The starting design is a nanobody (VHH) set against a bacterial AF1514 family protein, whose sequence here may be just one domain.

Target sequence: MQNILVSITGTELDFDSARGMAFSLAEKGNKDTSLVAWHDGIKQKHSPCCVRCELGGRPGWEVYGENHQGRLMIIFNDRQYVFIHT

Starting nanobody: QVQLQESGGGLVQAGGSLRLSCTASGRTDGILSMGWFRQAPGKDREFVAAINVPGGSTDNAGSVKGRFTISRDNAKNTVYLQMNSLKPEDTAVYYCAALVLVDERTQRVELYWGQGTQVTVSS

A model of the two together, with the target as the first chain:
């Protein structure tokens, strides 16, 4: 799974804008890309919501994404938002 | 570094139309997408529209869907925002923005901003 690090300044980044940017970045390598996991570091929420909080020192949603065909991990502003795409 | 130059702003009556242009120059080979944000007085800068490079996929904010169209010409370095059915609430400084891959080795992406162009919609 490849990491993409995105730095956004000059605006208050929200979840929906970050999600839209993540889709735009992910579809360049896969036009049928799907969002398989995400983390909202501001609201302290993630998807899937029912995965273990931690697996081997890593967030459960991150491990889930890796094990469910995650290709890209798109990280905004030092994990303010994270999206895992196929 | 990427430099973004907007043009096409101005004063227009409600219901009217304007077309904004943004041309990218400098190190443009890393541009992944281009788009527009706007900032009304006393508000935060908000997303308006974006277009992917080179795929041409577009995304519009819900508040402007059906009224604004983002497009790109064959030169790949210029995007346009066609603004129709303008309302007084569309009054803002419109900023061109570009997502740029600035370091392929570390896969680092940054958002670059233009200086902005004023759009004023009178009632």
């Amino acid at each position: 799974m490849q990491n993409i690090l995105v730095s956004i300044t000059g605006t208050e980044l929200d979840f929906d804008s970050a999600r839209g940017m993540a889709f735009s970045l992910a579809e360049k390598g896969n036009k049928d890309t799907s969002l398989v996991a995400w983390h909202d570091g501001i609201k302290q929420k993630h998807s899937p919501c029912c995965v273990r909080c931690e697996l081997g020192g890593r967030p459960g949603w991150e491990v889930y994404g890796e094990n469910h065909q995650g290709r890209l991990m798109i990280i905004f502003n030092d994990r303010q938002y994270v999206f895992i795409h196929t | 570094q990427v430099q973004l130059q907007e043009s096409g702003g101005g004063l227009v009556q409600a219901g009217g139309s304007l077309r904004l242009s943004c041309t990218a120059s400098g190190r443009t080979d890393g541009i992944l997408s281009m788009g527009w944000f706007r900032q009304a007085p006393g508000k935060d800068r908000e997303f308006v529209a974006a277009i992917n490079v080179p795929g041409g996929s577009t995304d519009n904010a819900g508040s402007v869907k059906g009224r604004f169209t983002i497009s790109r010409d064959n030169a790949k370095n210029t995007v346009y925002l066609q603004m129709n059915s303008l309302k007084p609430e569309d009054t803002a400084v419109y900023y061109c923005a570009a997502l740029v891959l600035v370091d392929e080795r570390t896969q680092r992406v940054e958002l670059y901003w233009g200086q902005g162009t004023q759009v004023t919609v009178s009632s």

Numbering runs sequentially along each chain, not by an antibody scheme. The binder's CDR3 lies along a target strand, with Gln107, Val109 and Leu111 pairing backbone to backbone with target Leu5 and Ser7. Binder Leu32, Asn52 and Leu99 rest on a target helix, and framework residues meet the target loop around Thr11.

All structures and outcomes are computed rather than measured, with binding judged by how a model rates each predicted interface. Each mutant is built on the best design so far, called the baseline, and compared with it.

## Mutant 1

Is the N52L+Q107K version a better binder than the baseline? No, it is predicted to be poorer. In CDR2, Asn52 hydrogen-bonds to target Ser24 and Glu27, whereas leucine only packs, and binder Ser57 also lets go of Glu27. Lys107 keeps the strand pairing but loses glutamine's hydrogen bond to target Gln2. Either edit could be responsible.

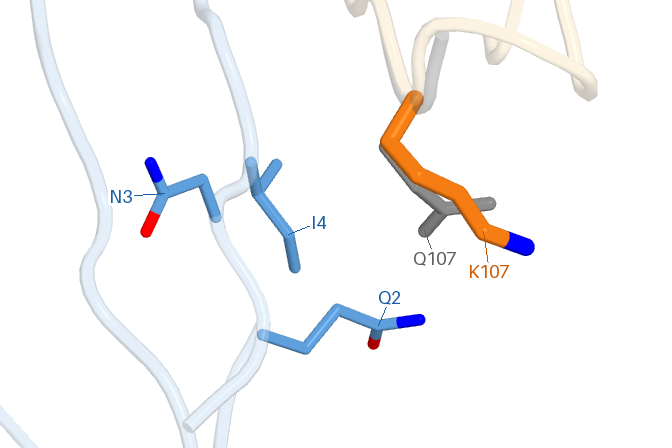
Q107K beside target Gln2, Asn3 and Ile4, with the old side chain gray, the new one orange and the target blue. Only one of the repeated predictions is pictured each time, with dashes for its possible hydrogen bonds; the text goes by what most predictions agree on, which may be fewer bonds.

## Mutant 2

What is the expected effect of N52Y+R108L? It is expected to diminish binding sharply, and the model cannot place the binder reliably. Tyrosine may be too bulky for Asn52's spot against the target helix, though the edit at Arg108, which grazes target Leu5, may also contribute.

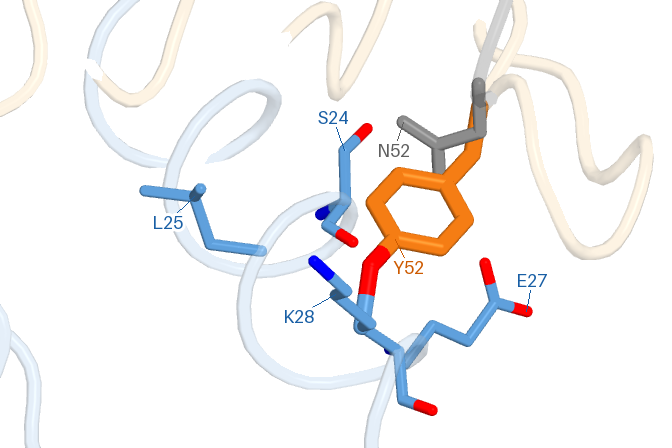
N52Y near target Ser24, Leu25, Glu27 and Lys28.

## Mutant 3

Would L111A be preferred for engaging the target? No, the baseline is predicted to bind better. Alanine still pairs with target Ser7 and touches Ile8, but probably fills less space there. In the framework, Phe37 gains contact with target Ser17, while Arg45 loses its backbone hydrogen bond to target Thr11.

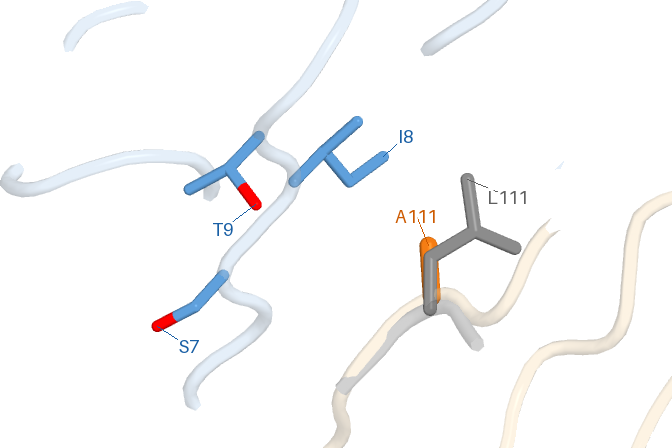
L111A beside target Ser7, Ile8 and Thr9.

## Mutant 4

Does L32P+L99V make a better binder? No, it is predicted to be far poorer, with no dependable docking. Leu32 in CDR1 packs against target Leu25 and hydrogen-bonds to Lys28 through its backbone, while Leu99 in CDR3 covers target Met21. Proline may distort the loop, or valine may fall short of Met21.

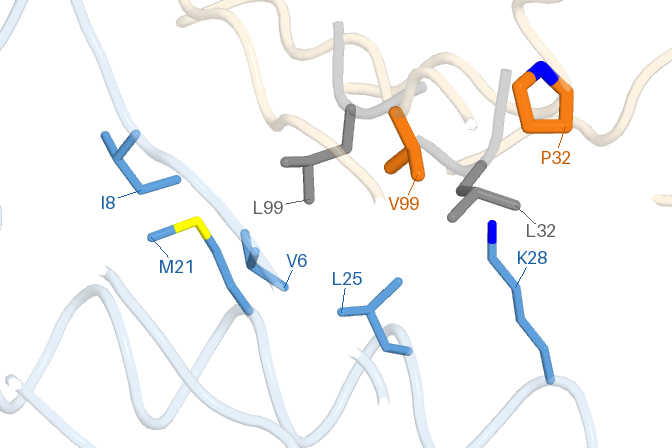
L32P and L99V near target Met21, Leu25 and Lys28.

## Mutant 5

How should N52E+V53T affect binding? A large loss is predicted, and the binder's position becomes uncertain. Glutamate replaces a hydrogen-bond partner of target Glu27 with a like charge, which plausibly repels it. Val53 bonds to target Lys28 through its backbone, so threonine's role is unclear.

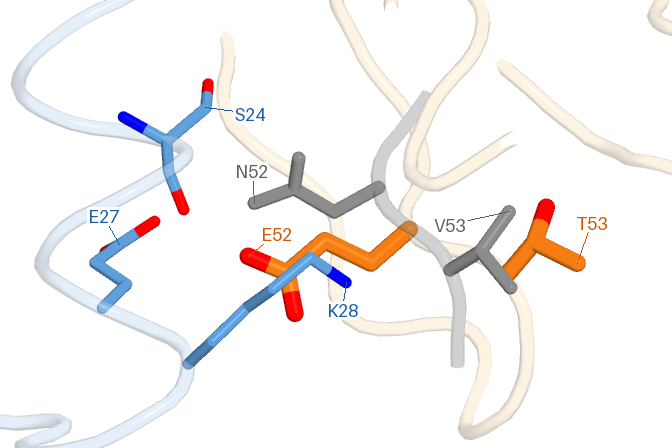
N52E and V53T near target Ser24, Glu27 and Lys28.

## Mutant 6

Would P54S be preferred over the baseline? No, neither is predicted to bind better. Proline and serine alike only brush target Lys28. The backbones of binder Leu32 and Val53 stop hydrogen-bonding to that lysine, at no apparent cost.

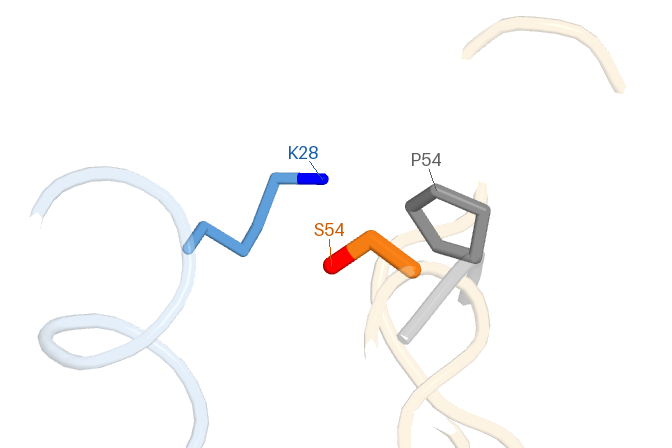
P54S beside target Lys28.

## Mutant 7

Is the L32R version a better binder? Yes, the model predicts so, and it becomes the baseline. Arginine still packs against target Leu25, which binder Val109 now reaches too. Yet it brings a positive charge close to target Lys28, and the backbone hydrogen bonds from binder positions 32 and 53 to that lysine disappear. The contacts do not readily explain the gain.

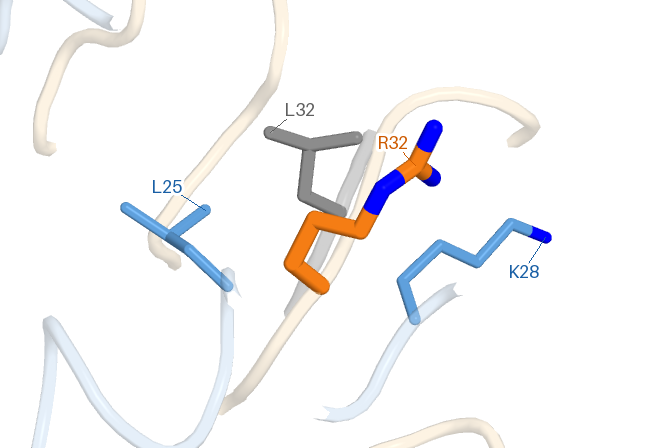
L32R beside target Leu25 and Lys28.

## Mutant 8

What should S33E+R108V do to binding? It is expected to weaken it greatly, leaving no trustworthy pose. Ser33 and Arg108 only skim target Ser24 and Leu5, respectively. Glutamate may crowd the helix or bury a charge, but valine's share is unknown.

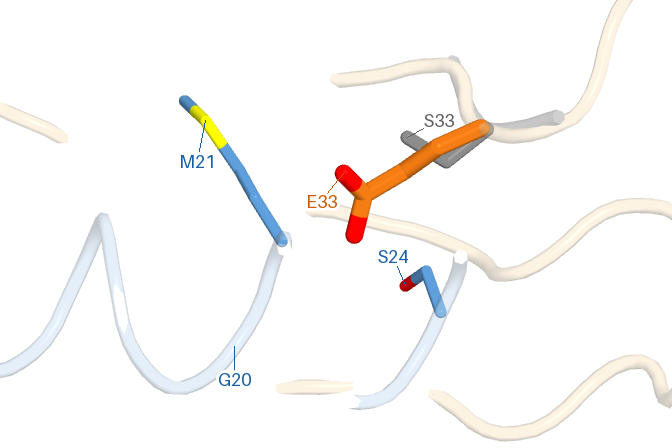
S33E, laid onto the baseline's pose, near target Gly20, Met21 and Ser24.

## Mutant 9

Would N52G+P54S be favored over the baseline? Yes, it is predicted to bind better, and both edits are kept. Glycine gives up Asn52's hydrogen bonds to target Ser24 and Glu27. In exchange, Ser54 bonds to Glu27 and binder Ser33 to Ser24. Framework Phe37 reaches target Met21, while Arg32 and Val109 leave target Leu25. Since P54S alone was neutral earlier, glycine may let the loop settle where serine becomes useful.

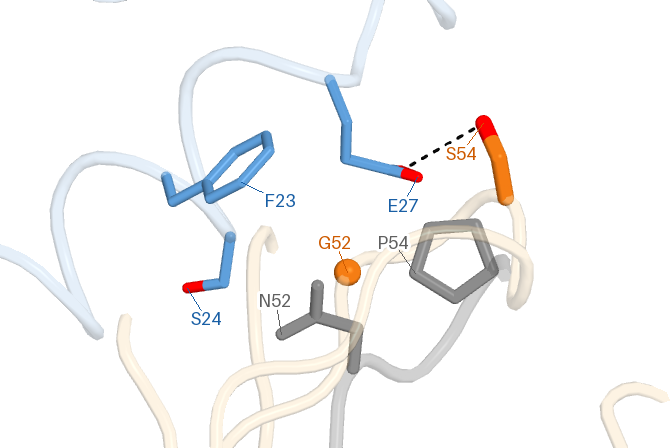
N52G and P54S near target Phe23, Ser24 and Glu27.

## Mutant 10

Does T58S+R108F give a better binder? Yes, it is predicted to, and it becomes the baseline. Thr58 has no consistent contact, but the smaller serine nestles against target Gly20 and hydrogen-bonds to its backbone. Phe108 lies across target Leu5 and Ser7, a strand face that suits a broad ring and that arginine hardly used. Arg32 comes off target Lys28. Either edit, or both, may supply the gain.

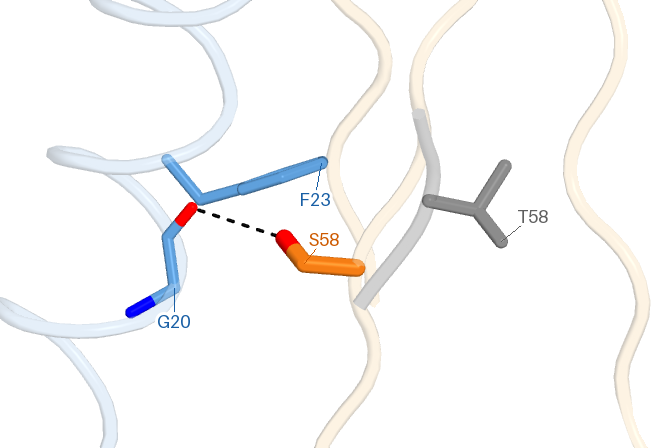
T58S beside target Gly20 and Phe23.

## Mutant 11

What effect is expected from S54K+L99R? Binding is predicted to fall steeply, with no credible complex. Ser54 bonds to target Glu27 through its backbone, and Leu99 now packs against target Met21 and Leu25. Arginine in that greasy patch is a likely culprit, although Lys54 could also repel target Lys28.

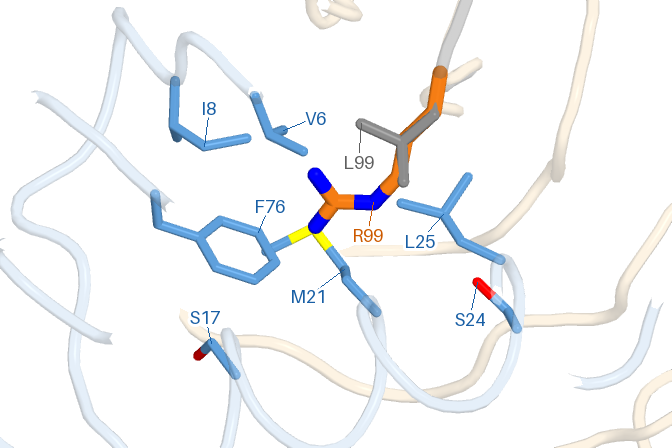
L99R, laid onto the baseline's pose, near target Val6, Ile8, Met21 and Leu25.

## Mutant 12

Would G52N+L111A be preferred? No, the baseline is predicted to bind far better. The restored Asn52 hydrogen-bonds to the backbone of target Ser24, and Ala111 keeps its strand contacts. However, binder Asp44, Arg45 and Val53 lose hydrogen bonds to target Glu12, Thr11 and Glu27, respectively. L111A hurt alone earlier, and asparagine may add to the damage by displacing CDR2.

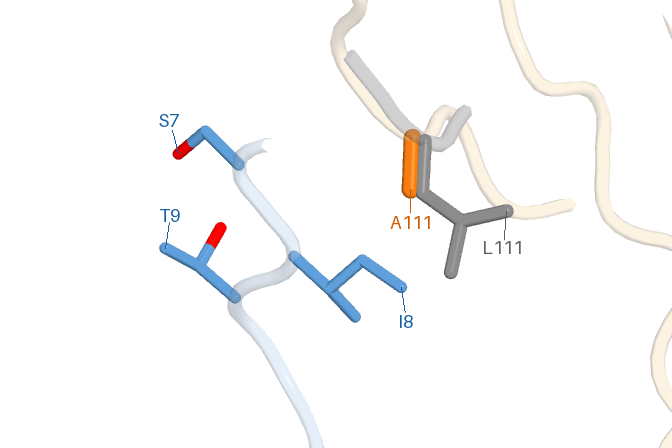
L111A beside target Ser7, Ile8 and Thr9.

## Mutant 13

Is S33F+F108L a better binder than the baseline? No, it is predicted to be much poorer. Phe33 touches target Met21 but cannot keep serine's hydrogen bond to target Ser24, and Leu108 covers target Leu5 without reaching Ser7. Binder Asp44, Phe47 and Val53 also lose contacts, suggesting that the whole binder shifts.

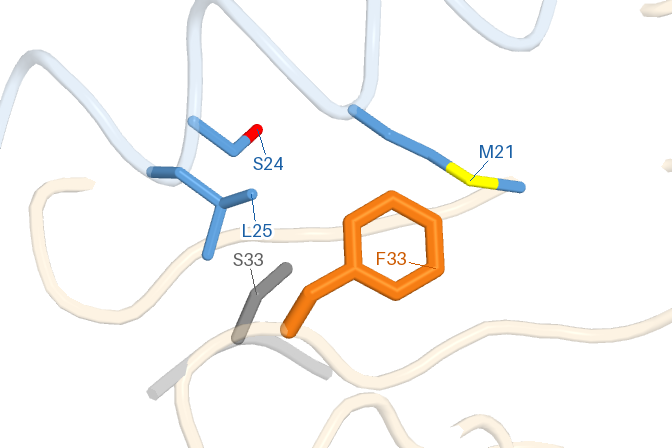
S33F beside target Met21, Ser24 and Leu25.

## Mutant 14

How is S54N+S58K expected to affect binding? It should have essentially no effect, so the baseline stays. Asn54 adds hydrogen bonds to the backbone of target Glu27 and Lys28. Lys58 packs against target Gly20 and Phe23 but loses serine's bond to Gly20. The gains and losses may cancel.

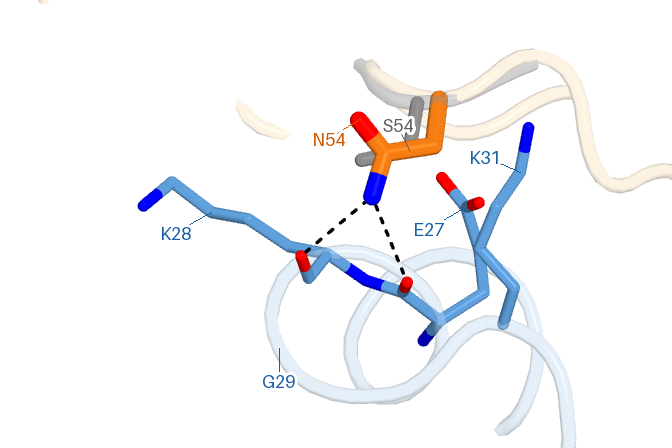
S54N near target Glu27, Lys28, Gly29 and Lys31.

## Mutant 15

Would S54Y+V109F engage the target better? No, the prediction favors the baseline. Phe109 keeps the strand pairing and extends its packing from target Val6 to Ile4 and Leu25. Tyr54 leans on target Lys28, but the backbone bonds from binder positions 53 and 54 to target Glu27 vanish, as does Ser33's bond to target Ser24. The added bulk may unseat the binder from the helix.

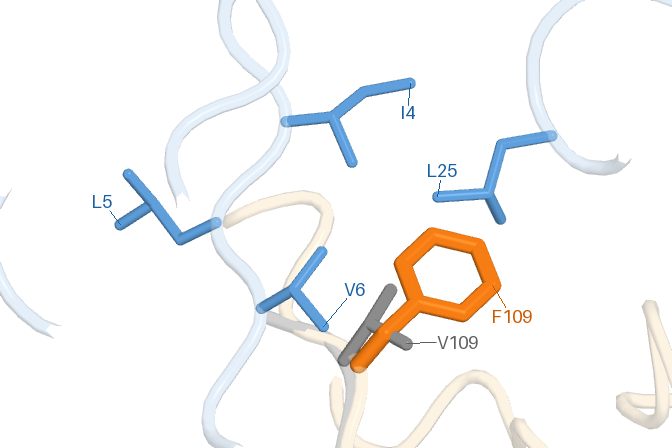
V109F among target Ile4, Leu5, Val6 and Leu25.

## Mutant 16

Does V53I+L111N make a better binder? No, the two are predicted to be on par, and neither edit is kept. Ile53 repeats valine's contacts with target Glu27 and Lys28. Asn111 retains leucine's strand contacts and adds a hydrogen bond to the backbone of target Thr9. Being nearer leucine's size, it may fill space that alanine cannot.

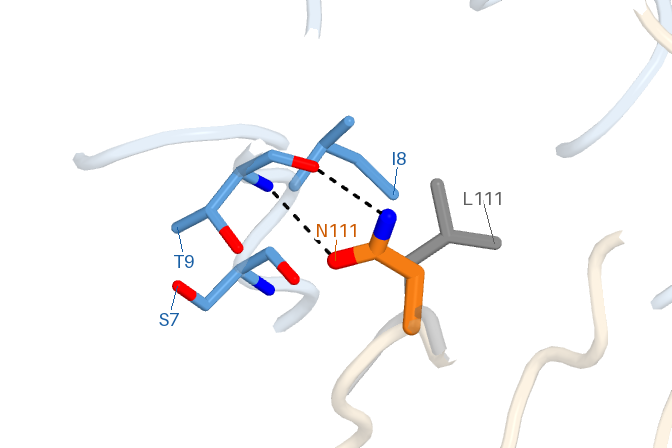
L111N beside target Ser7, Ile8 and Thr9.

## Mutant 17

What is the expected effect of G55R+L99M? It is expected to diminish binding. Met99 packs against target Met21 and Leu25, as leucine does. Arg55 hydrogen-bonds to target Glu27, which glycine only grazes, but binder Ser58 leaves target Gly20 and Val53 stops packing against target Lys28. Losing a flexible glycine may reshape CDR2, though methionine cannot be ruled out.

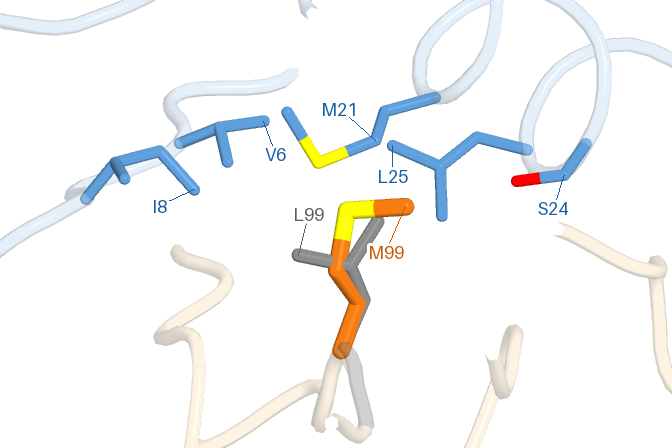
L99M near target Val6, Ile8, Met21 and Leu25.

## What the target wants

The best design is mutant 10, carrying L32R+N52G+P54S+T58S+R108F. It is predicted to bind far better than the start, with a confidently modelled interface.

Final sequence: QVQLQESGGGLVQAGGSLRLSCTASGRTDGIRSMGWFRQAPGKDREFVAAIGVSGGSSDNAGSVKGRFTISRDNAKNTVYLQMNSLKPEDTAVYYCAALVLVDERTQFVELYWGQGTQVTVSS

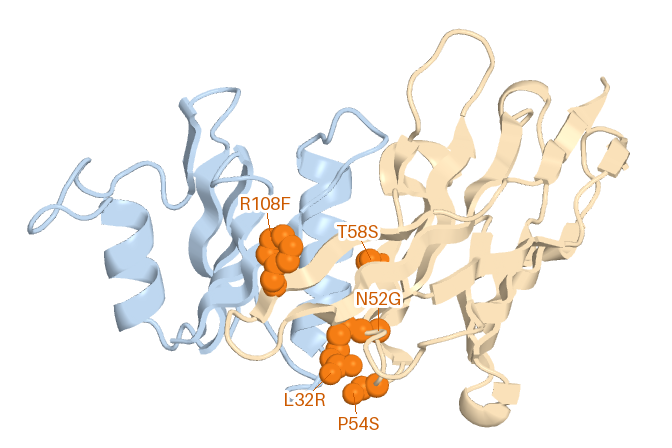
The final complex, with the target pale blue, the binder pale orange and side chains that differ from the start as orange spheres.

Along the target strand, the predictions favor backbone pairing from binder Gln107, Val109 and Leu111, an aromatic ring at 108 over target Leu5 and Ser7, and more than alanine at 111. Framework Asp44, Arg45 and Trp113 hold the adjoining target loop.

On the helix, they favor Leu99 against target Met21 and Leu25, supported by framework Phe37 and Phe47. Small side chains seem to fit best nearby: Ser33 bonds to target Ser24, Ser58 to target Gly20, and Gly52 appears to leave room for the CDR2 backbone at 53, 54 and 56 to bond to target Glu27. Arg32 is favored despite having no steady final contact.

The predictions argue against bulk or negative charge at binder positions 33 and 52, and against charge at 99, though these lessons all come from paired edits. Extra contacts are not enough if they loosen the hold on the helix.